# Fitting a nanobody to an acylphosphatase helix

A helix that is acidic and polar at one end and oily at the other poses two chemical problems at once. A binder must replace the water around the polar groups with hydrogen bonds of its own, while covering the hydrocarbon closely. Here that helix, with a neighboring strand, belongs to an acylphosphatase from Roseobacteraceae.

Target sequence: MSEIMSARIHLTGHVESPDFPRWIARHAHKLGLDHVTTEQVPSGLQVTAVGAEEMLQALALGMSLGPESVLVETMTITTAACARQGR

Starting nanobody: QVQLVESGGGMVQPGGSLRLSCAASGFTSSSGLMSWVRRAPGKGPEWVSYILSSTGETDYADSVKGRFTISRDNAKNTLYLQMNSLKPEDTALYYCARAHSYPSGGFEVIWGQGTQVTVSS

Folding the sequences together gives this model.
């Protein structure tokens, strides 16, 4: 069984479309992921999520494909075991 | 160095079948999500299927359900896509993708170069 992980995912490229955060939230919800956030930063888009590692991997794959309005050039992902339960 | 190499593409008539293979090398375990993705001419990439290493659970895009089957052979480090009842709209460059987890934490999605499938009469 996959452990519950937190992930921080940094995306670069043409990732500024206003549709992308909604798309990410929708897909993450279908994957059973929690605490999903997105934040535009000067270098790209930062995404956080919590859940099973293989579901985080599924989200990452989906984001790398993205909707038509997006082109992801790089993706950097770090994970950690979830240290806080029930938060 | 991790690498994925697809093979098995080609030209077939509508209604035909093909089996794609994706040979993996350099991965330190068989864990992680494995998937097929396709890019049709003039379109963006479309997810096709995945298989979870932890459970063996599979899922498919609605457009291919009942016609395509994803499977794996861990002893050969190979992912497969059996494609039956092929249609012209299945014409695309097919890529495999696989997550590679690092001992220090984090993971990376690794992509192959793709294999062309063309369905035409």
């Amino acid at each position: 069984m996959s452990e519950i992980m937190s992930a921080r995912i940094h995306l670069t490229g043409h990732v500024e479309s206003p549709d992308f955060p909604r798309w990410i939230a929708r897909h993450a919800h279908k994957l059973g992921l929690d605490h999903v956030t997105t934040e535009q930063v000067p270098s790209g888009l930062q995404v956080t999520a919590v859940g099973a590692e293989e579901m985080l991997q599924a989200l990452a794959l989906g984001m790398s494909l993205g909707p038509e309005s997006v082109l992801v050039e790089t993706m950097t992902i770090t994970t950690a075991a979830c240290a806080r339960q029930g938060r | 160095q991790v690498q994925l190499v697809e093979s098995g593409g080609g030209m077939v008539q509508p209604g035909g079948s093909l089996r794609l293979s994706c040979a993996a090398s350099g991965f330190t375990s068989s864990s992680g999500l494995m998937s097929w993705v396709r890019r049709a001419p003039g379109k963006g990439p479309e997810w096709v299927s995945y298989i979870l290493s932890s459970t063996g659970e599979t899922d498919y895009a609605d457009s291919v359900k009942g016609r395509f089957t994803i499977s794996r052979d861990n002893a050969k480090n190979t992912l497969y896509l059996q494609m039956n009842s092929l249609k012209p709209e299945d014409t695309a460059l097919y890529y495999c993708a696989r997550a590679h987890s690092y001992p220090s934490g984090g993971f990376e999605v690794i992509w192959g170069q793709g294999t062309q499938v063309t369905v035409s009469s």

All structures and outcomes are computed rather than measured, with each effect judged by comparing how predicted interfaces score.

Numbering runs sequentially along each chain, not by an antibody scheme. Target residues are always labelled as such, and the rest belong to the nanobody, whose binding loops are CDR1, CDR2 and CDR3. Each design modifies the current lead, initially the starting nanobody, and is compared with it.

## The loops along the helix

Problem: What do S54K in CDR2 and A97M and F107N in CDR3 do?

Solution: The design is far inferior by the score. In the current lead, Ser54 hydrogen-bonds to target Glu54, Ala97 grazes target Leu61, and Phe107 spans helix and strand, touching target Leu56, Gln57, Ala60, Ile77 and Thr79. Losing that ring may be costly, but the variant cannot be placed reliably.

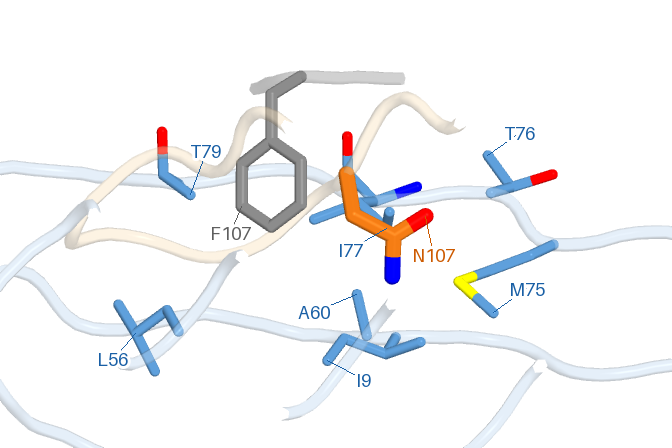
F107N, overlaid on the earlier pose near target Leu56, Ala60 and Ile77, with the old side chain gray, the new orange and target residues blue. In every panel, a dashed line is a polar contact in that particular model; the description keeps to bonds found in a majority of the models.

Problem: How do S101T and F107Q, both in CDR3, fare?

Solution: The modelled interaction gets much weaker. Ser101 normally hydrogen-bonds to target Glu53 and Gln57. Threonine could crowd those bonds, and polar glutamine is probably a poor substitute for a flat, oily ring, though no dependable pose confirms either idea.

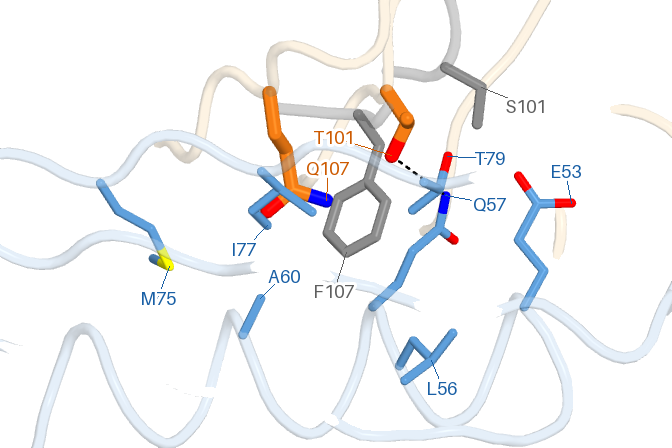
F107Q and S101T beside target Glu53, Gln57 and Ile77.

Problem: What about two isoleucines, L52I in CDR2 and S101I?

Solution: The pair is predicted to be deleterious. Leu52 rests against target Glu54 and Met55, and its isomer branches differently, while Ile101 lacks serine's hydrogen-bonding hydroxyl. The new contacts are too uncertain to separate these effects.

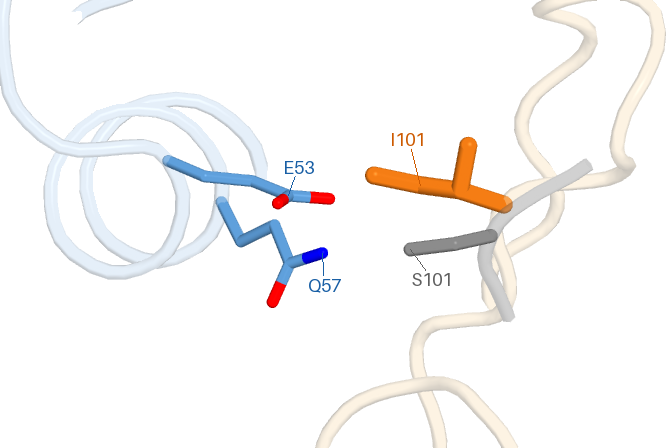
S101I near target Glu53 and Gln57.

Problem: What follows from L33E in CDR1 and S53H in CDR2?

Solution: The design is inferior by the score. Glu33 keeps a backbone hydrogen bond to target Gln57 but lies against target Glu54, where like charges may repel. His53 retains only the backbone bond of serine's two bonds to that glutamate. A new contact between Val109 and target Leu61 apparently cannot compensate.

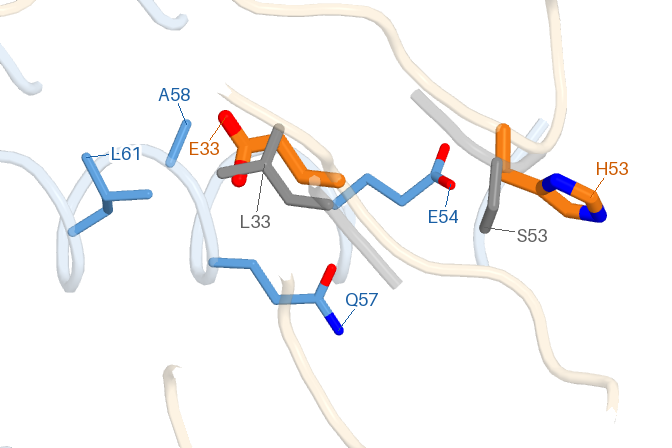
L33E and S53H with target Glu54, Gln57 and Ala58.

Problem: How does CDR3 respond to A99N, G105T and F107L?

Solution: The modelled interaction becomes far weaker. Beforehand, Ala99 sits against target Gln57 and Gly105 skims target Thr79. Larger residues may not fit there, and leucine may cover less than Phe107 does, but the variant's placement is unresolved.

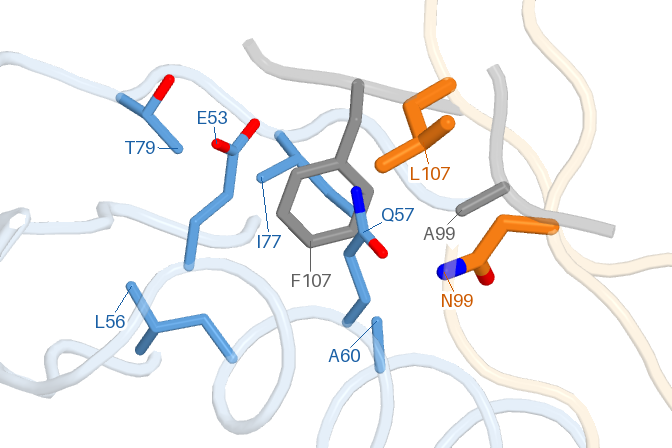
F107L and A99N near target Leu56, Gln57 and Ile77.

## Around the target's Glu54 and Leu61

Problem: What happens with S30N and G32A in CDR1, plus L52T?

Solution: This design is superior by the score and becomes the current lead. Position 30 still has no stable contact, and position 32 only brushes the target. Thr52 keeps target Glu54 but releases target Met55, while Tyr50 gains target Leu31 and Ala58. A smaller residue 52 may let its neighbors settle, although other contacts disappear, including Ser101's bond to target Glu53.

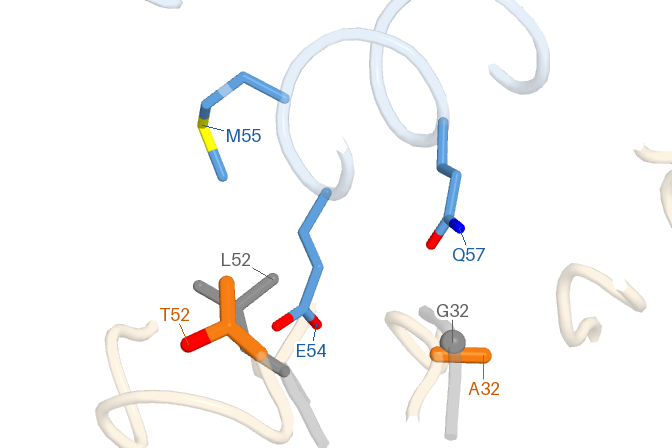
L52T and G32A beside target Glu54, Met55 and Gln57.

Problem: What comes of pairing T52A with V109F in CDR3?

Solution: The modelled interaction gets much stronger, and both mutations carry forward. Val109 hardly reaches target Leu61, whereas Phe109 lies against it and target Gln57, plausibly burying more oily surface. Ala52 still touches target Glu54, Ala32 gains a backbone bond to it, and Ser101 regains target Glu53. Neither mutation can claim the gain alone.

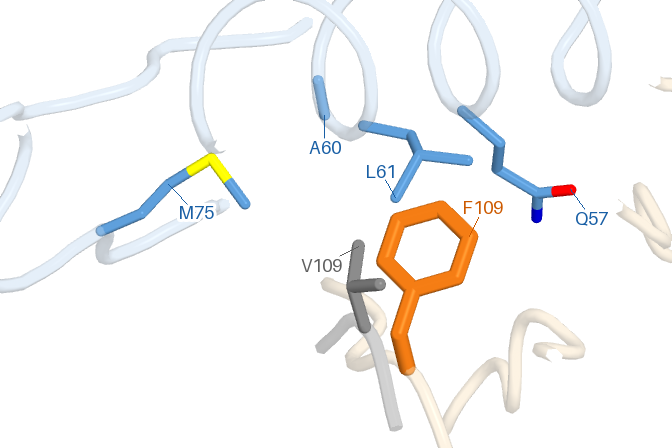
V109F among target Gln57, Ala60, Leu61 and Met75.

## CDR1 and CDR3 at the polar end

Problem: How do S31K and L33H in CDR1 compare?

Solution: They are predicted to be strongly deleterious. Ser31 hydrogen-bonds to target Glu54, but Lys31 finds no lasting partner despite its complementary charge. His33 preserves leucine's contacts with target Gln57 and Ala58, so contacts alone hardly explain so large a drop.

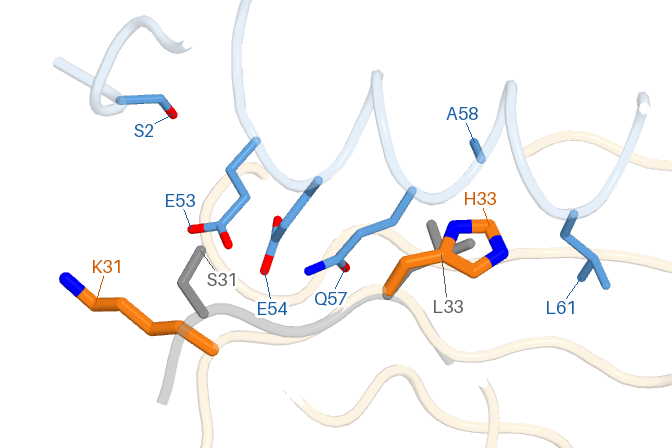
L33H and S31K near target Glu54, Gln57 and Ala58.

Problem: What is the effect of S31Y, A32G and S101R?

Solution: The combination is predicted to be roughly neutral, and the current lead stays. Tyr31 covers target Glu53 and Glu54, switching its hydrogen bond to the former. The backbone bond to target Glu54 passes from residue 32 to Leu33, and Arg101 exchanges serine's two hydrogen bonds for a salt bridge with target Glu53. Gains and losses may cancel.

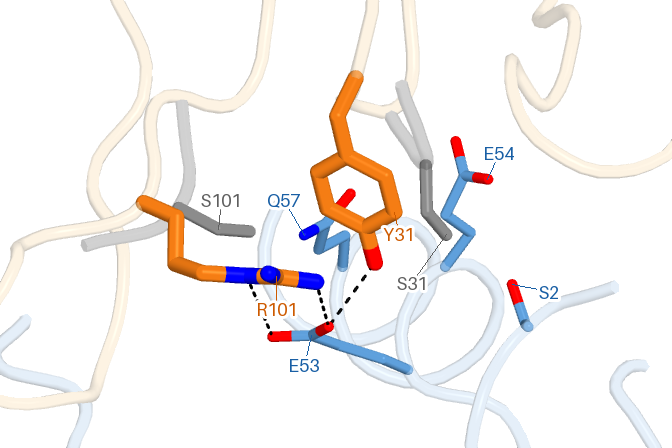
S31Y and S101R with target Glu53, Glu54 and Gln57.

Problem: Where do S31V and F107A leave the design?

Solution: It is inferior by the score. Val31 touches target Glu54 without serine's hydrogen bond. Ala107 keeps target Ile77 and adds a backbone bond there, but gives up target Gln57, Ala60 and Thr79. New backbone pairing seems insufficient to repay these losses.

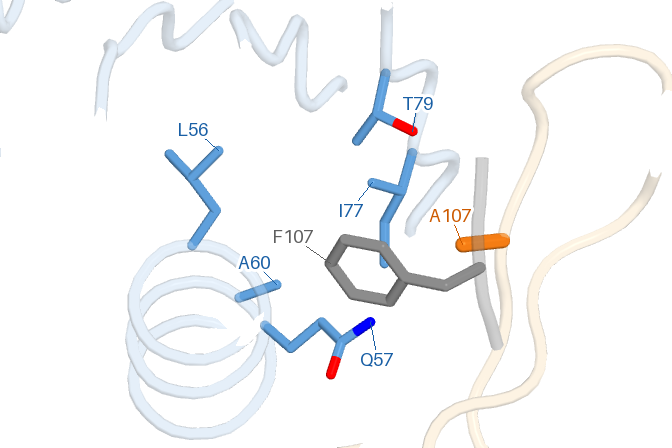
F107A facing target Gln57, Ala60, Ile77 and Thr79.

Problem: What if S31Y and A32G come with E57D in CDR2?

Solution: The modelled interaction gets stronger, making this the current lead. Tyr31 again covers both target glutamates, now hydrogen-bonding to target Ser2 and Glu53. Leu33 again takes over residue 32's backbone bond, Phe107 recovers target Leu56, and the shorter Asp57 lets go of target Met55. The difference from the earlier Tyr31 design could reflect either Asp57 or the retained Ser101.

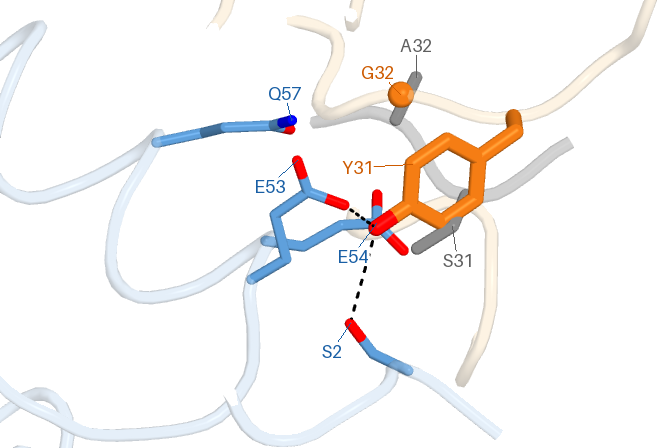
S31Y and A32G beside target Ser2, Glu53 and Glu54.

Problem: How do A99H, S101R and F107W work out in CDR3?

Solution: The result is far inferior by the score. His99 still meets target Gln57, and Arg101 trades serine's hydrogen bonds for salt bridges to target Glu3 and Glu53. Trp107 loses target Leu56 and Thr79, and Gly106's backbone bond to the latter disappears, suggesting that added bulk displaces the loop.

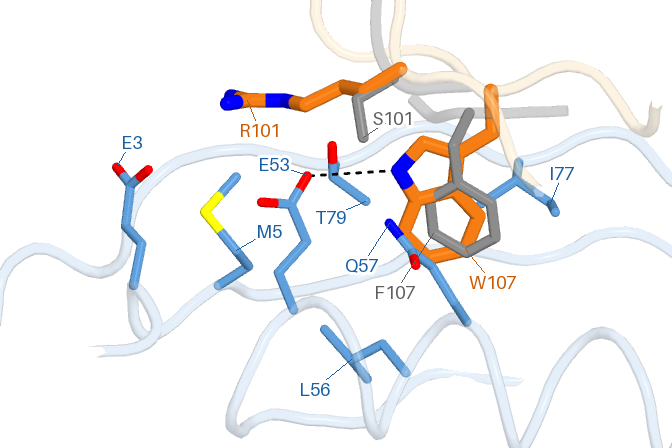
F107W and S101R near target Glu3, Glu53 and Ile77.

## The loop tips and the neighboring strand

Problem: What does S54Y do alongside G105Y and G106V in CDR3?

Solution: The set is predicted to be deleterious. Tyr54 loses serine's side-chain bond to target Glu54 and its contacts with target Met1 and Ser2. Tyr105 bonds to target Thr79 in place of residue 106, while Tyr31 leaves both target glutamates, perhaps crowded out by Tyr54.

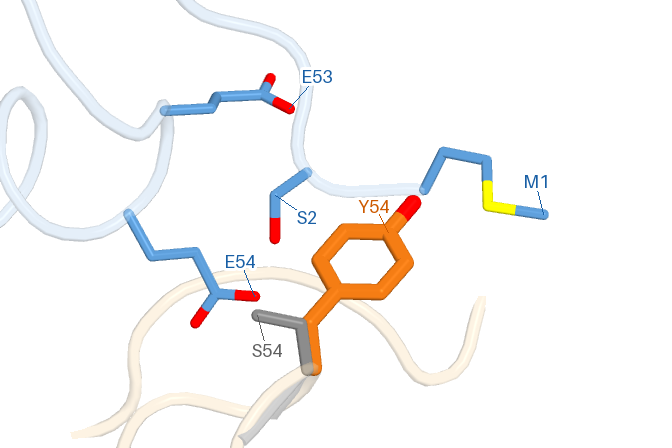
S54Y with target Met1, Ser2, Glu53 and Glu54.

Problem: What about two arginines, G32R and S53R?

Solution: The modelled interaction gets weaker. Arg32 forms a salt bridge with target Glu53 that glycine cannot, but Arg53 forfeits serine's side-chain bond to target Glu54, and Tyr31 again loses both glutamates. Opposite charge appears not to make up for the disturbed fit.

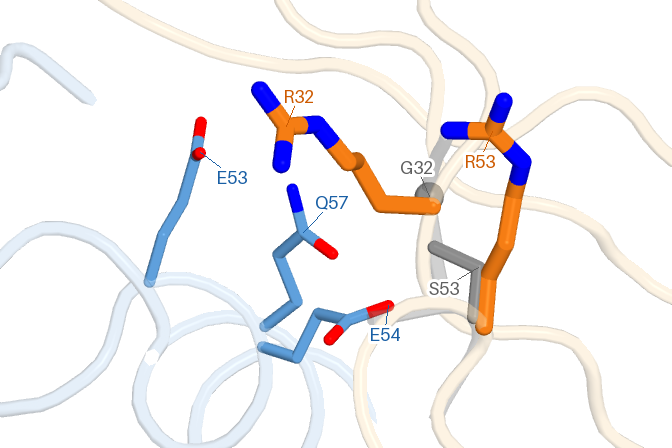
G32R and S53R beside target Glu53, Glu54 and Gln57.

Problem: How does the interface take L33N, G106Y and F107Y?

Solution: They are predicted to be highly deleterious. All three alter contact points: Leu33 on target Gln57 and Ala58, Gly106 at target Thr79, and Phe107 between helix and strand. Extra polarity or bulk could be responsible, but no trustworthy pose emerges.

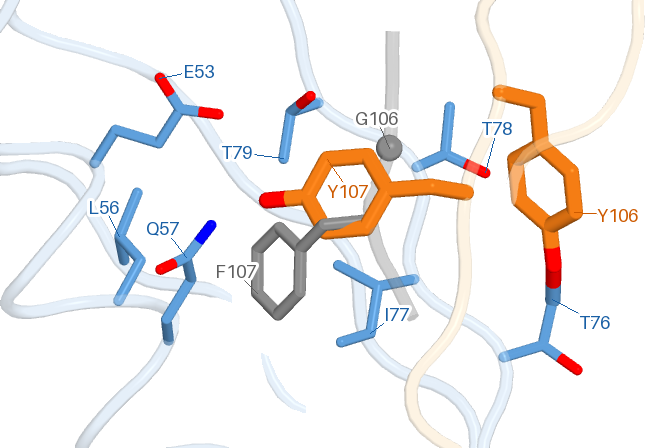
F107Y and G106Y near target Leu56, Ile77 and Thr79.

Problem: What results from M34S in CDR1 with S104G and E108G in CDR3?

Solution: The design is about level by the score and is not adopted. None of these positions engages the target consistently before or after, which probably explains the indifference.

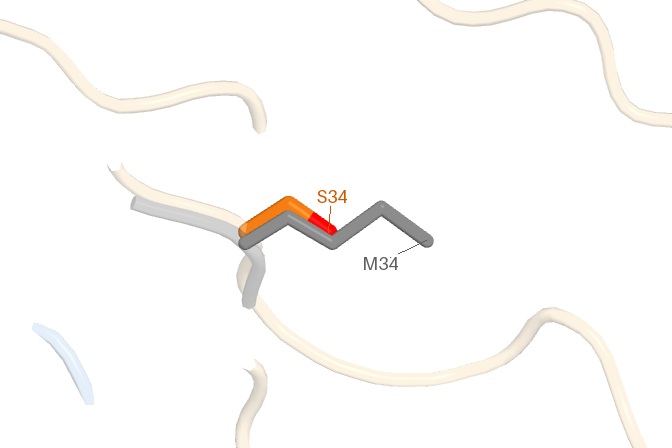
M34S, with no target residue close enough to draw.

## The whole interface

The best design carries S30N, S31Y, L52A, E57D and V109F, with position 32 back to glycine. It is far superior to the start by the score, and its interface is confidently predicted.

Final sequence: QVQLVESGGGMVQPGGSLRLSCAASGFTSNYGLMSWVRRAPGKGPEWVSYIASSTGDTDYADSVKGRFTISRDNAKNTLYLQMNSLKPEDTALYYCARAHSYPSGGFEFIWGQGTQVTVSS

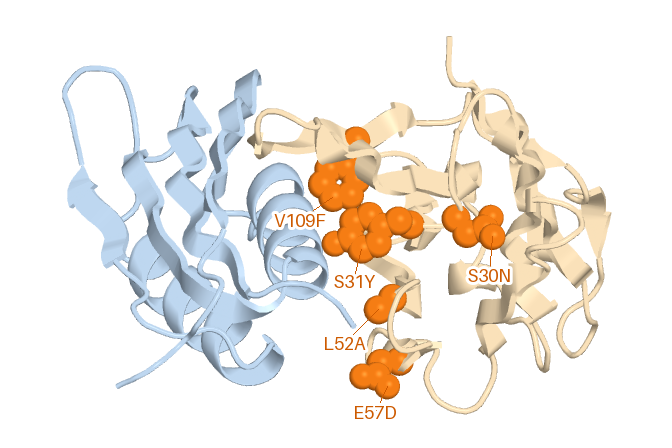
The final complex, with the target pale blue, the binder pale orange and side chains that differ from the start as orange spheres.

At the helix's acidic end, the predictions favor neutral hydrogen-bond donors: Tyr31 and Ser101 for target Glu53, and Ser53 and Ser54 for target Glu54, with a small residue at 52. Farther along, they favor hydrophobic cover from Leu33, Tyr50, Phe107 and Phe109, while framework Val37, Pro45 and Trp111 shield target Leu61 and Leu65. Gly106 adds a backbone bond to the strand.

Because mutations come in groups, the warnings are inferences. The predictions disfavor every design that replaces Phe107, makes Leu33 polar, or enlarges Ser53 or Ser54. They also give no reason to add positive charge simply because the site is acidic, since no design introducing lysine or arginine surpasses the lead it comes from.